# Designing a Two-Helix Minibinder Against a CAT RNA-Binding Domain

The target is the CAT RNA-binding domain-containing protein from Streptococcaceae.

Target sequence: MQISKILNNNVVITEKDQAEVVAMGRGLAFGKKIGDQIAVDKIEKFYTLKGDESSRVDELYDELSFNA

Starting design, the first incumbent (the best design so far): MSKETKKEIEKLWKKAIKLLKYPHKLDKEREKAAKKVKETGDEEAGEKVRELGRKIENTYYEIEDTFDKIAEVRANN

The two are predicted to dock like this:
Amino acid sequence: MQISKILNNNVVITEKDQAEVVAMGRGLAFGKKIGDQIAVDKIEKFYTLKGDESSRVDELYDELSFNA
Amino acid sequence: MSKETKKEIEKLWKKAIKLLKYPHKLDKEREKAAKKVKETGDEEAGEKVRELGRKIENTYYEIEDTFDKIAEVRANN
């Protein structure tokens, strides 16, 4: 499973079985970058993205500016 | 999937994205406090590290809850 997007240190988007999933786990993305393999045993939960949800999440992530 | 369901899912994703961006800011503050503890042993900075850790953990709890709700709404459509 490779990281396709890093949402924060504990949450990434990855591809599993030709589907994109949001994977959550403590330190899952720490010291990682896009394209890196994730430690599957660190995944605590994941949620399968369906339809065009992945591209919509990307749009929302860019649109919702909460950084100063 | 109905328009009502799509709107609910959209609202939940907006909430989730806001929550996902919040820990980054808290982590920066926690790293600053942790550095001060390492350099000076400041007890007040140590308490701040623990407080920020709790806020970060609670935020991830809300993120999980929000994702669980999205999956639930999808399953019930």
């Amino acid at each position: 499973m490779q990281i396709s997007k890093i949402l924060n240190n504990n949450v990434v988007i990855t591809e599993k079985d030709q589907a994109e999933v949001v994977a959550m786990g403590r330190g899952l993305a720490f010291g990682k970058k896009i394209g890196d393999q994730i430690a599957v045993d660190k995944i605590e939960k994941f949620y399968t993205l369906k339809g065009d949800e992945s591209s919509r999440v990307d749009e929302l992530y860019d649109e919702l500016s909460f950084n100063a | 999937m109905s328009k009502e369901t799509k709107k609910e899912i959209e609202k939940l994703w907006k909430k989730a994205i806001k929550l996902l961006k919040y820990p980054h800011k808290l982590d920066k503050e926690r790293e600053k406090a942790a550095k001060k503890v390492k350099e000076t042993g400041d007890e007040e900075a140590g308490e701040k590290v623990r407080e920020l850790g709790r806020k970060i953990e609670n935020t991830y709890y809300e993120i999980e809850d929000t994702f669980d709700k999205i999956a639930e709404v999808r399953a019930n459509n």

Every structure and binding effect described here is computed, not measured.

## Helix 1 beside the target's Y61 and L64

What happens to the starting design with K21M + Y22W?

Prediction: the design ranks far worse, so the starting design remains the incumbent. There, the K21 side chain hydrogen-bonds to the backbone of the target's Y61 and rests against that residue, while Y22 has no steady contact. With both edits, the model finds no reliable placement. Methionine cannot replace lysine's hydrogen bond, a likely part of the problem, but the pair doesn't show which edit matters more.

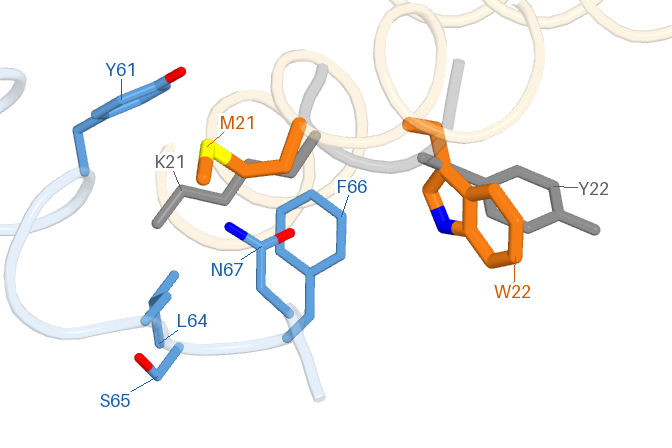
K21M + Y22W laid onto the earlier design's pose, near the target's Y61, L64 and F66; old side chains are gray, new ones orange and target residues blue. Only one of the repeated predictions is pictured each time, with dashes for its possible hydrogen bonds; the text follows the consensus of the predictions, so the two can differ.

How does the incumbent respond to I17F, one position tested alone?

Prediction: this is expected to be a far stronger binder, and it becomes the incumbent. I17 touches the target's L60, Y61 and L64; F17 keeps all three and adds L7, V57 and F66. The binder's L20 also gains F66, although K14 and K21 give up contacts with L60 and Y61. The likely reason is size: the larger aromatic side chain covers more of a greasy surface.

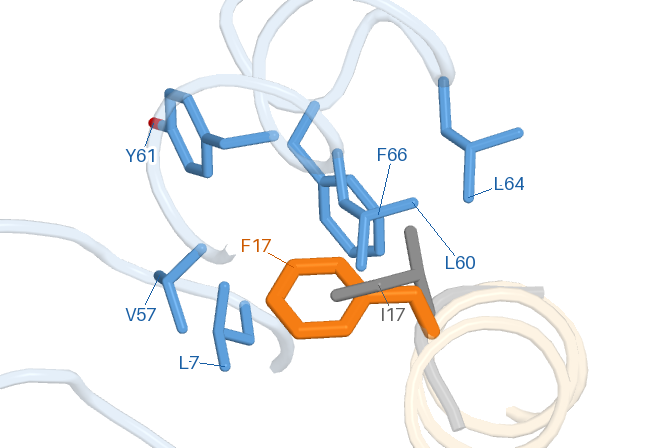
I17F beside the target's L7, V57, L60, Y61, L64 and F66.

## Across both helices, from E10 to F67

Can the incumbent take E10V + K21L + F67L?

Prediction: this design is far less likely to bind, by the model, and the incumbent stays. Before the edits, E10 forms a salt bridge with the target's R56, K21 hydrogen-bonds to the backbone of L64, and F67 packs against V22, M24 and Y47. Afterwards, no dependable pose remains. Valine and leucine cannot replace the polar interactions of E10 and K21, which may contribute, but three simultaneous edits leave the cause unresolved.

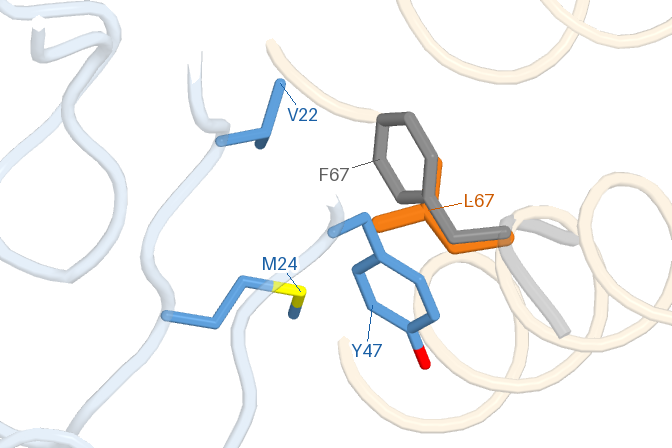
F67L near the target's V22, M24 and Y47.

What does L20D do on its own?

Prediction: predicted affinity falls sharply, and the incumbent is unchanged. L20 nestles against the target's L7, V11 and F66, while its backbone hydrogen-bonds to N8. With D20, the model no longer places the binder with confidence. The probable reason is polarity: aspartate brings a charge to a spot lined with greasy side chains.

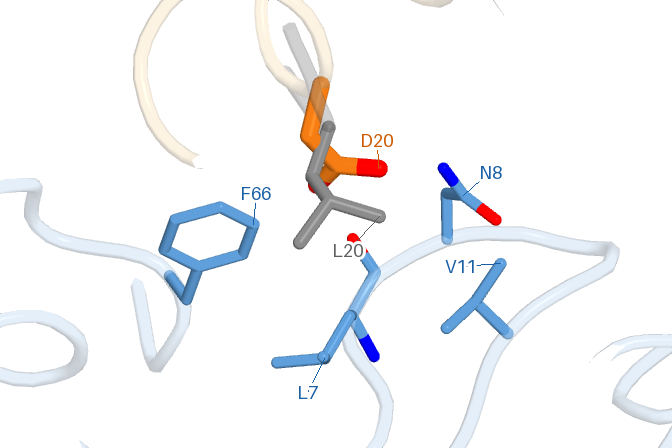
L20D laid onto the earlier design's pose, near the target's L7, N8, V11 and F66.

What if E10D + W13M + F17I are made together?

Prediction: the calculation strongly disfavors this design, and the incumbent holds. W13 lies against the target's Y47, L49, E53 and V57 and hydrogen-bonds to E53; F17 covers a broad patch from L7 to F66; E10 pairs with R56. The edited binder has no trustworthy pose. Methionine lacks tryptophan's ring and its hydrogen bond to E53, a plausible loss, yet the trio cannot assign blame.

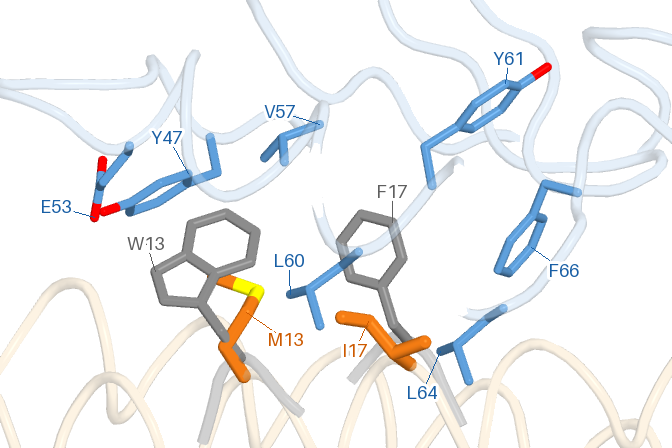
W13M and F17I laid onto the earlier design's pose, near the target's Y47, E53, V57, L60 and F66.

And F17M + Y60A + E64A?

Prediction: again the design ranks far worse and is set aside. In the incumbent, Y60 hydrogen-bonds to the target's N8 and touches N10, while E64 packs on K45 but sits close to the like-charged E44. The model cannot settle the edited binder on the target. Alanine removes Y60's ring and hydroxyl, which may hurt, though the three effects cannot be separated.

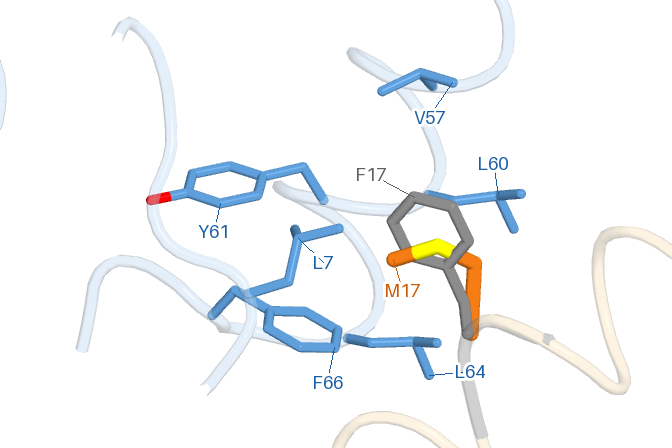
F17M laid onto the earlier design's pose, near the target's L7, V57, L60, Y61, L64 and F66.

## The charged positions, E10 and E64

What follows from E10S + E64M?

Prediction: the design is far more likely to bind, by the model, and becomes the incumbent. S10 gives up the salt bridge and only grazes the target's R56. M64 keeps its contact with K45, adds M24 and no longer places a negative charge near E44. Elsewhere, W13 gains R56 but loses Y47, and K21 forms a salt bridge with E63. Relief of the repulsion at E44 is a reasonable inference, but the two edits are not tested apart.

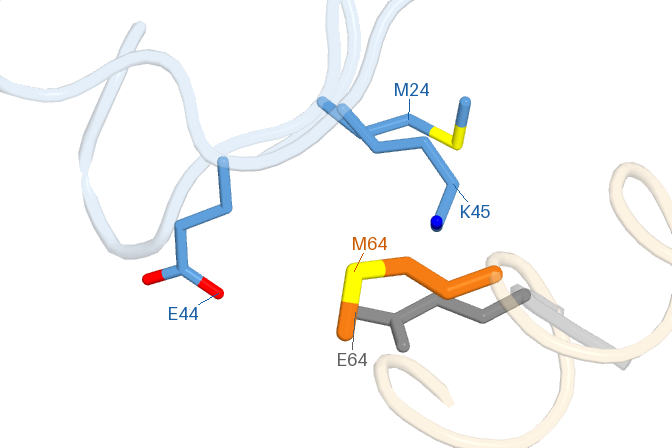
E64M near the target's M24, E44 and K45.

## The middle of helix 1 and its far end

Does F17Q + L20F + E57I suit the new incumbent?

Prediction: it is expected to be a far weaker binder, so the incumbent stands. Beforehand, F17 rests on the target's L60, L20 on L7, V11 and L60, and E57 has only a slight touch on R26. Afterwards, the pose is too uncertain to read. Glutamine puts a polar group against greasy L60, a possible cause, but the result belongs to all three edits.

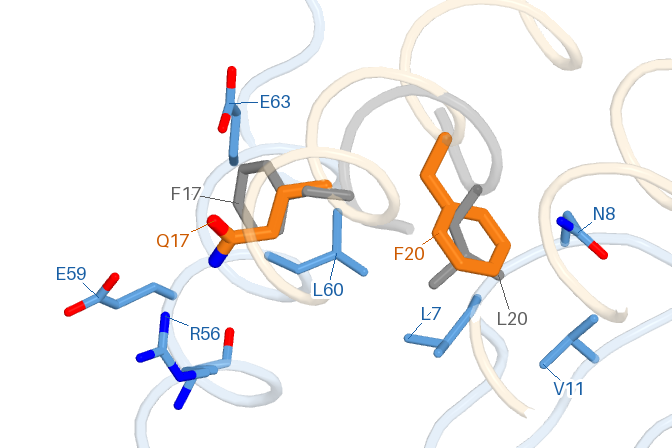
F17Q and L20F laid onto the earlier design's pose, near the target's L7, N8, V11, R56 and L60.

What about K14S + F17L + P23G?

Prediction: predicted affinity rises, a plain gain, and this design becomes the incumbent. K14 had no steady contact; S14 hydrogen-bonds to the target's R56. L17 keeps L60 and adds R56, while G23 barely meets N8. The binder's D27 also gains a hydrogen bond to the backbone of N9. Serine avoids placing lysine's positive charge near R56, which may help, though credit cannot be divided among the edits.

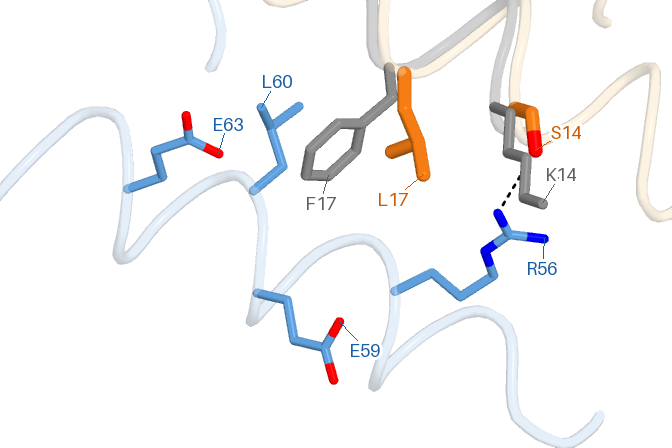
K14S and F17L near the target's R56, E59, L60 and E63.

## The edge facing N9 and N10

Is I56H useful near the target's N10?

Prediction: the design ranks worse, and the incumbent is kept. I56 scarcely meets N10, whereas H56 hydrogen-bonds to it, and D27 adds a hydrogen bond to the side chain of N9. These contacts look like gains, so they do not explain the result.

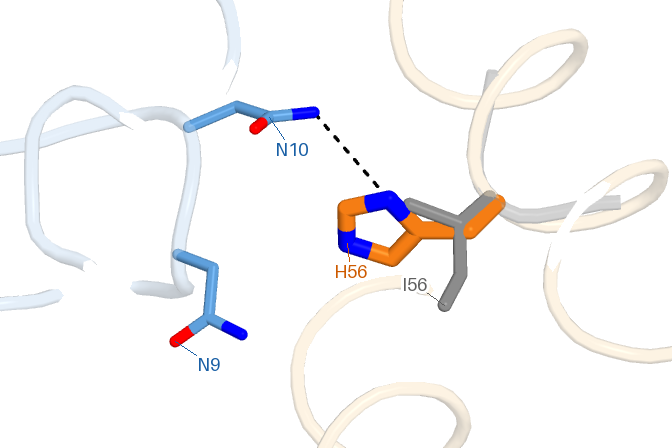
I56H near the target's N9 and N10.

How does D27Y fare alone?

Prediction: the calculation strongly disfavors it, leaving the incumbent in place. D27 packs on the target's N9 and its side chain hydrogen-bonds to that residue's backbone. Y27 keeps the packing but loses the bond. Nearby, W13 loses R56, and L20's backbone loses its bond to N8. Tyrosine's much greater bulk probably disturbs this edge.

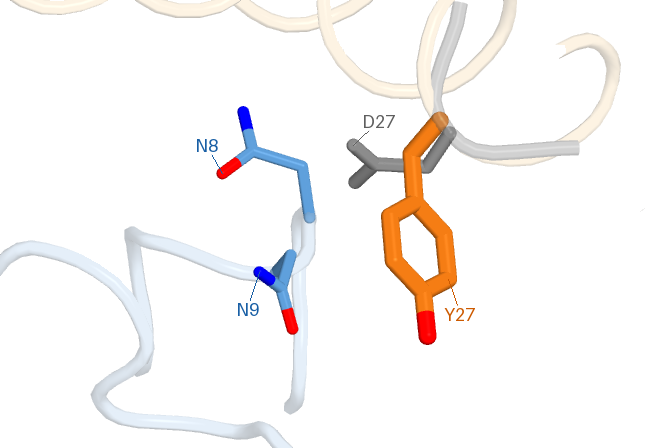
D27Y near the target's N8 and N9.

## Helix 1 again, from S14 to D27

What does K21M do without a partner edit?

Prediction: it is expected to be a weaker binder, and the incumbent remains. Both side chains pack on the target's L60 and E63, but only K21 forms a salt bridge with E63. Several helix 2 contacts around M24 and Y47 appear while others vanish, and L20's backbone bond to N8 is lost. The missing positive charge is the simplest likely reason.

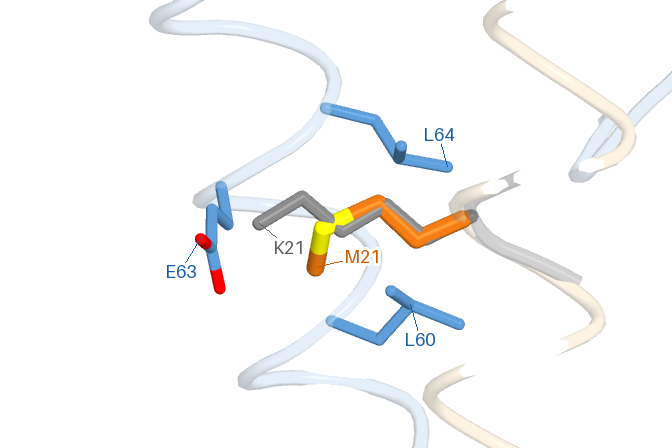
K21M near the target's L60, E63 and L64.

Can L17G + D27S + I63L work together?

Prediction: the design is far less likely to bind, by the model, and is not carried forward. The whole pose shifts, and none of the three new residues holds a steady contact. Before, L17 packs on the target's R56 and L60, D27 bonds to the backbone of N9, and I63 lightly touches N8, V11 and M24. Glycine has no side chain to cover L60, a probable contributor within an inseparable set.

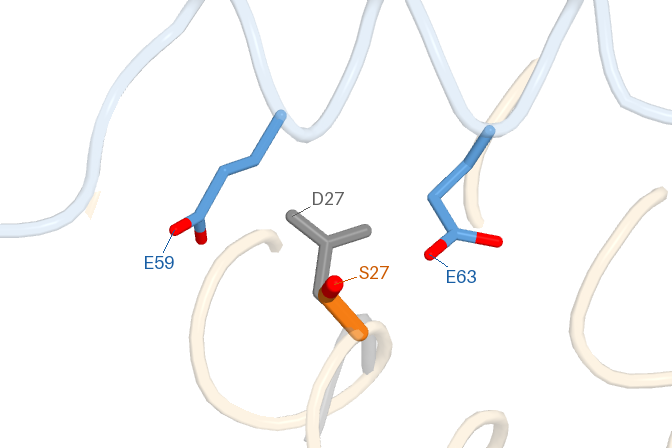
D27S near the target's E59 and E63, with the old binder laid onto the new pose.

What is the effect of S14Y + H24I?

Prediction: predicted affinity drops steeply, and the incumbent survives. I24 still packs on the target's L64, as H24 does, but Y14 loses S14's hydrogen bond to R56. L20 and D27 also lose their bonds to N8 and N9. Tyrosine's size may be what upsets position 14, though the edits come as a pair.

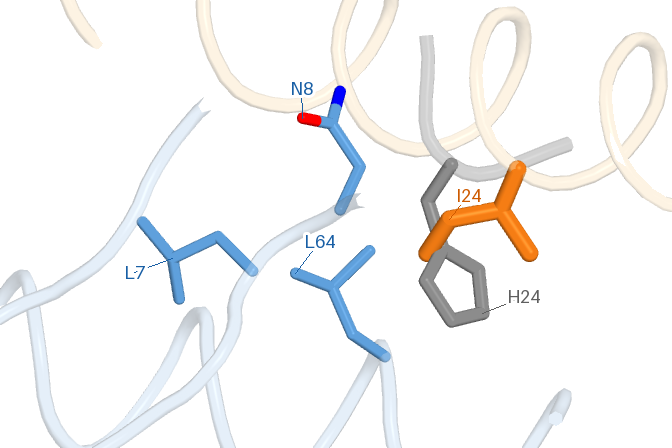
H24I near the target's L7, N8 and L64.

## Helix 2 against Y47, and the N8 to N10 edge

What comes of D27Q + F67I + A71F?

Prediction: this design ranks far worse, and the incumbent stays. Q27 keeps the bond to the backbone of the target's N9 and adds contacts with N8 and N9. I67, however, touches only Y47, whereas F67 also reaches V22 and M24. F71 packs on Y47 as A71 does. The loss of F67's aromatic ring is a plausible weakness, not an isolated cause.

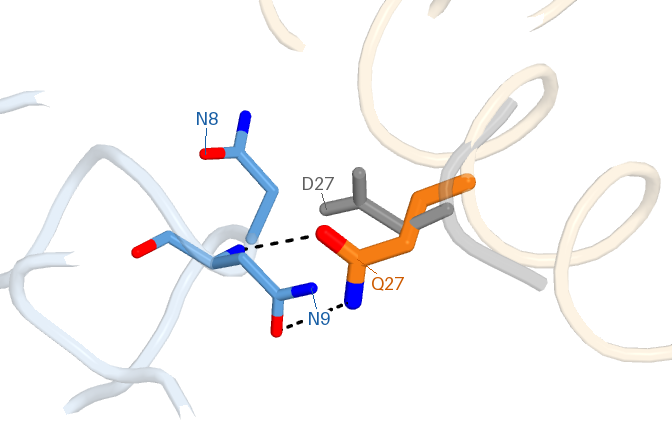
D27Q near the target's N8 and N9.

Does L20F + Y60H + A71I change the balance?

Prediction: the design ranks about level with the incumbent, which is retained. F20 keeps L20's contacts with the target's L7, V11 and L60 and its backbone bond to N8. H60 still bonds to E44 and packs on G25 and R26, but loses N10, M24 and Y60's bond to the backbone of G25. I71 stays on Y47. Small gains and losses elsewhere may offset one another.

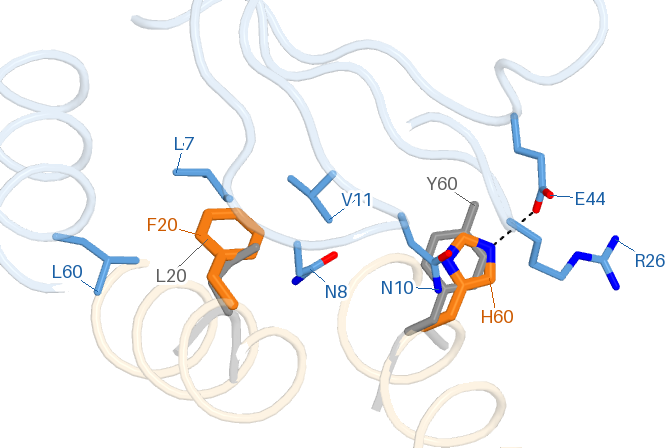
L20F and Y60H near the target's L7, N8, V11, R26, E44 and L60.

## The complete interface

The overall best is the design made by K14S + F17L + P23G, which also carries E10S and E64M. It is expected to be a far stronger binder than the starting design.

Final design: MSKETKKEISKLWSKALKLLKYGHKLDKEREKAAKKVKETGDEEAGEKVRELGRKIENTYYEIMDTFDKIAEVRANN

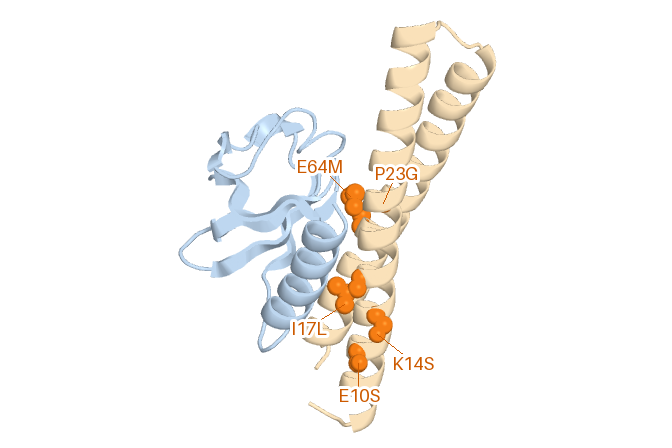
The whole final complex, with the target pale blue, the binder pale orange and side chains that differ from the start shown as orange spheres.

## What this target wants from a binder

The predictions favor a greasy stripe on helix 1. Position 17 wants a sizeable hydrophobic side chain: phenylalanine beats isoleucine when tested alone, and leucine serves in the best design. Position 20 suits leucine; phenylalanine appears tolerable in a mixed design, but aspartate is strongly disfavored. W13 joins this stripe to the target's E53 and R56, though its replacement is tried only alongside other edits.

Polar positions need particular partners. Lysine at 21 is favored for its salt bridge with E63, and aspartate at 27 for its bond to the backbone of N9; single edits support both. Serine at 14 can bond to R56, while tyrosine there appears only in a poor pair.

On helix 2, F67 covers V22, M24 and Y47, and both replacements occur in poor combinations. Methionine at 64 looks better suited than glutamate beside E44, with the doubt that it arrives with E10S. Position 60 seems to accept tyrosine or histidine, both able to bond to E44. D68 and R74 form salt bridges with K45 and E53 but are never varied.

The predictions advise against charge in the greasy stripe, bulk at position 27 and loss of K21's charge. They also caution that an added hydrogen bond, as with I56H, need not improve a design.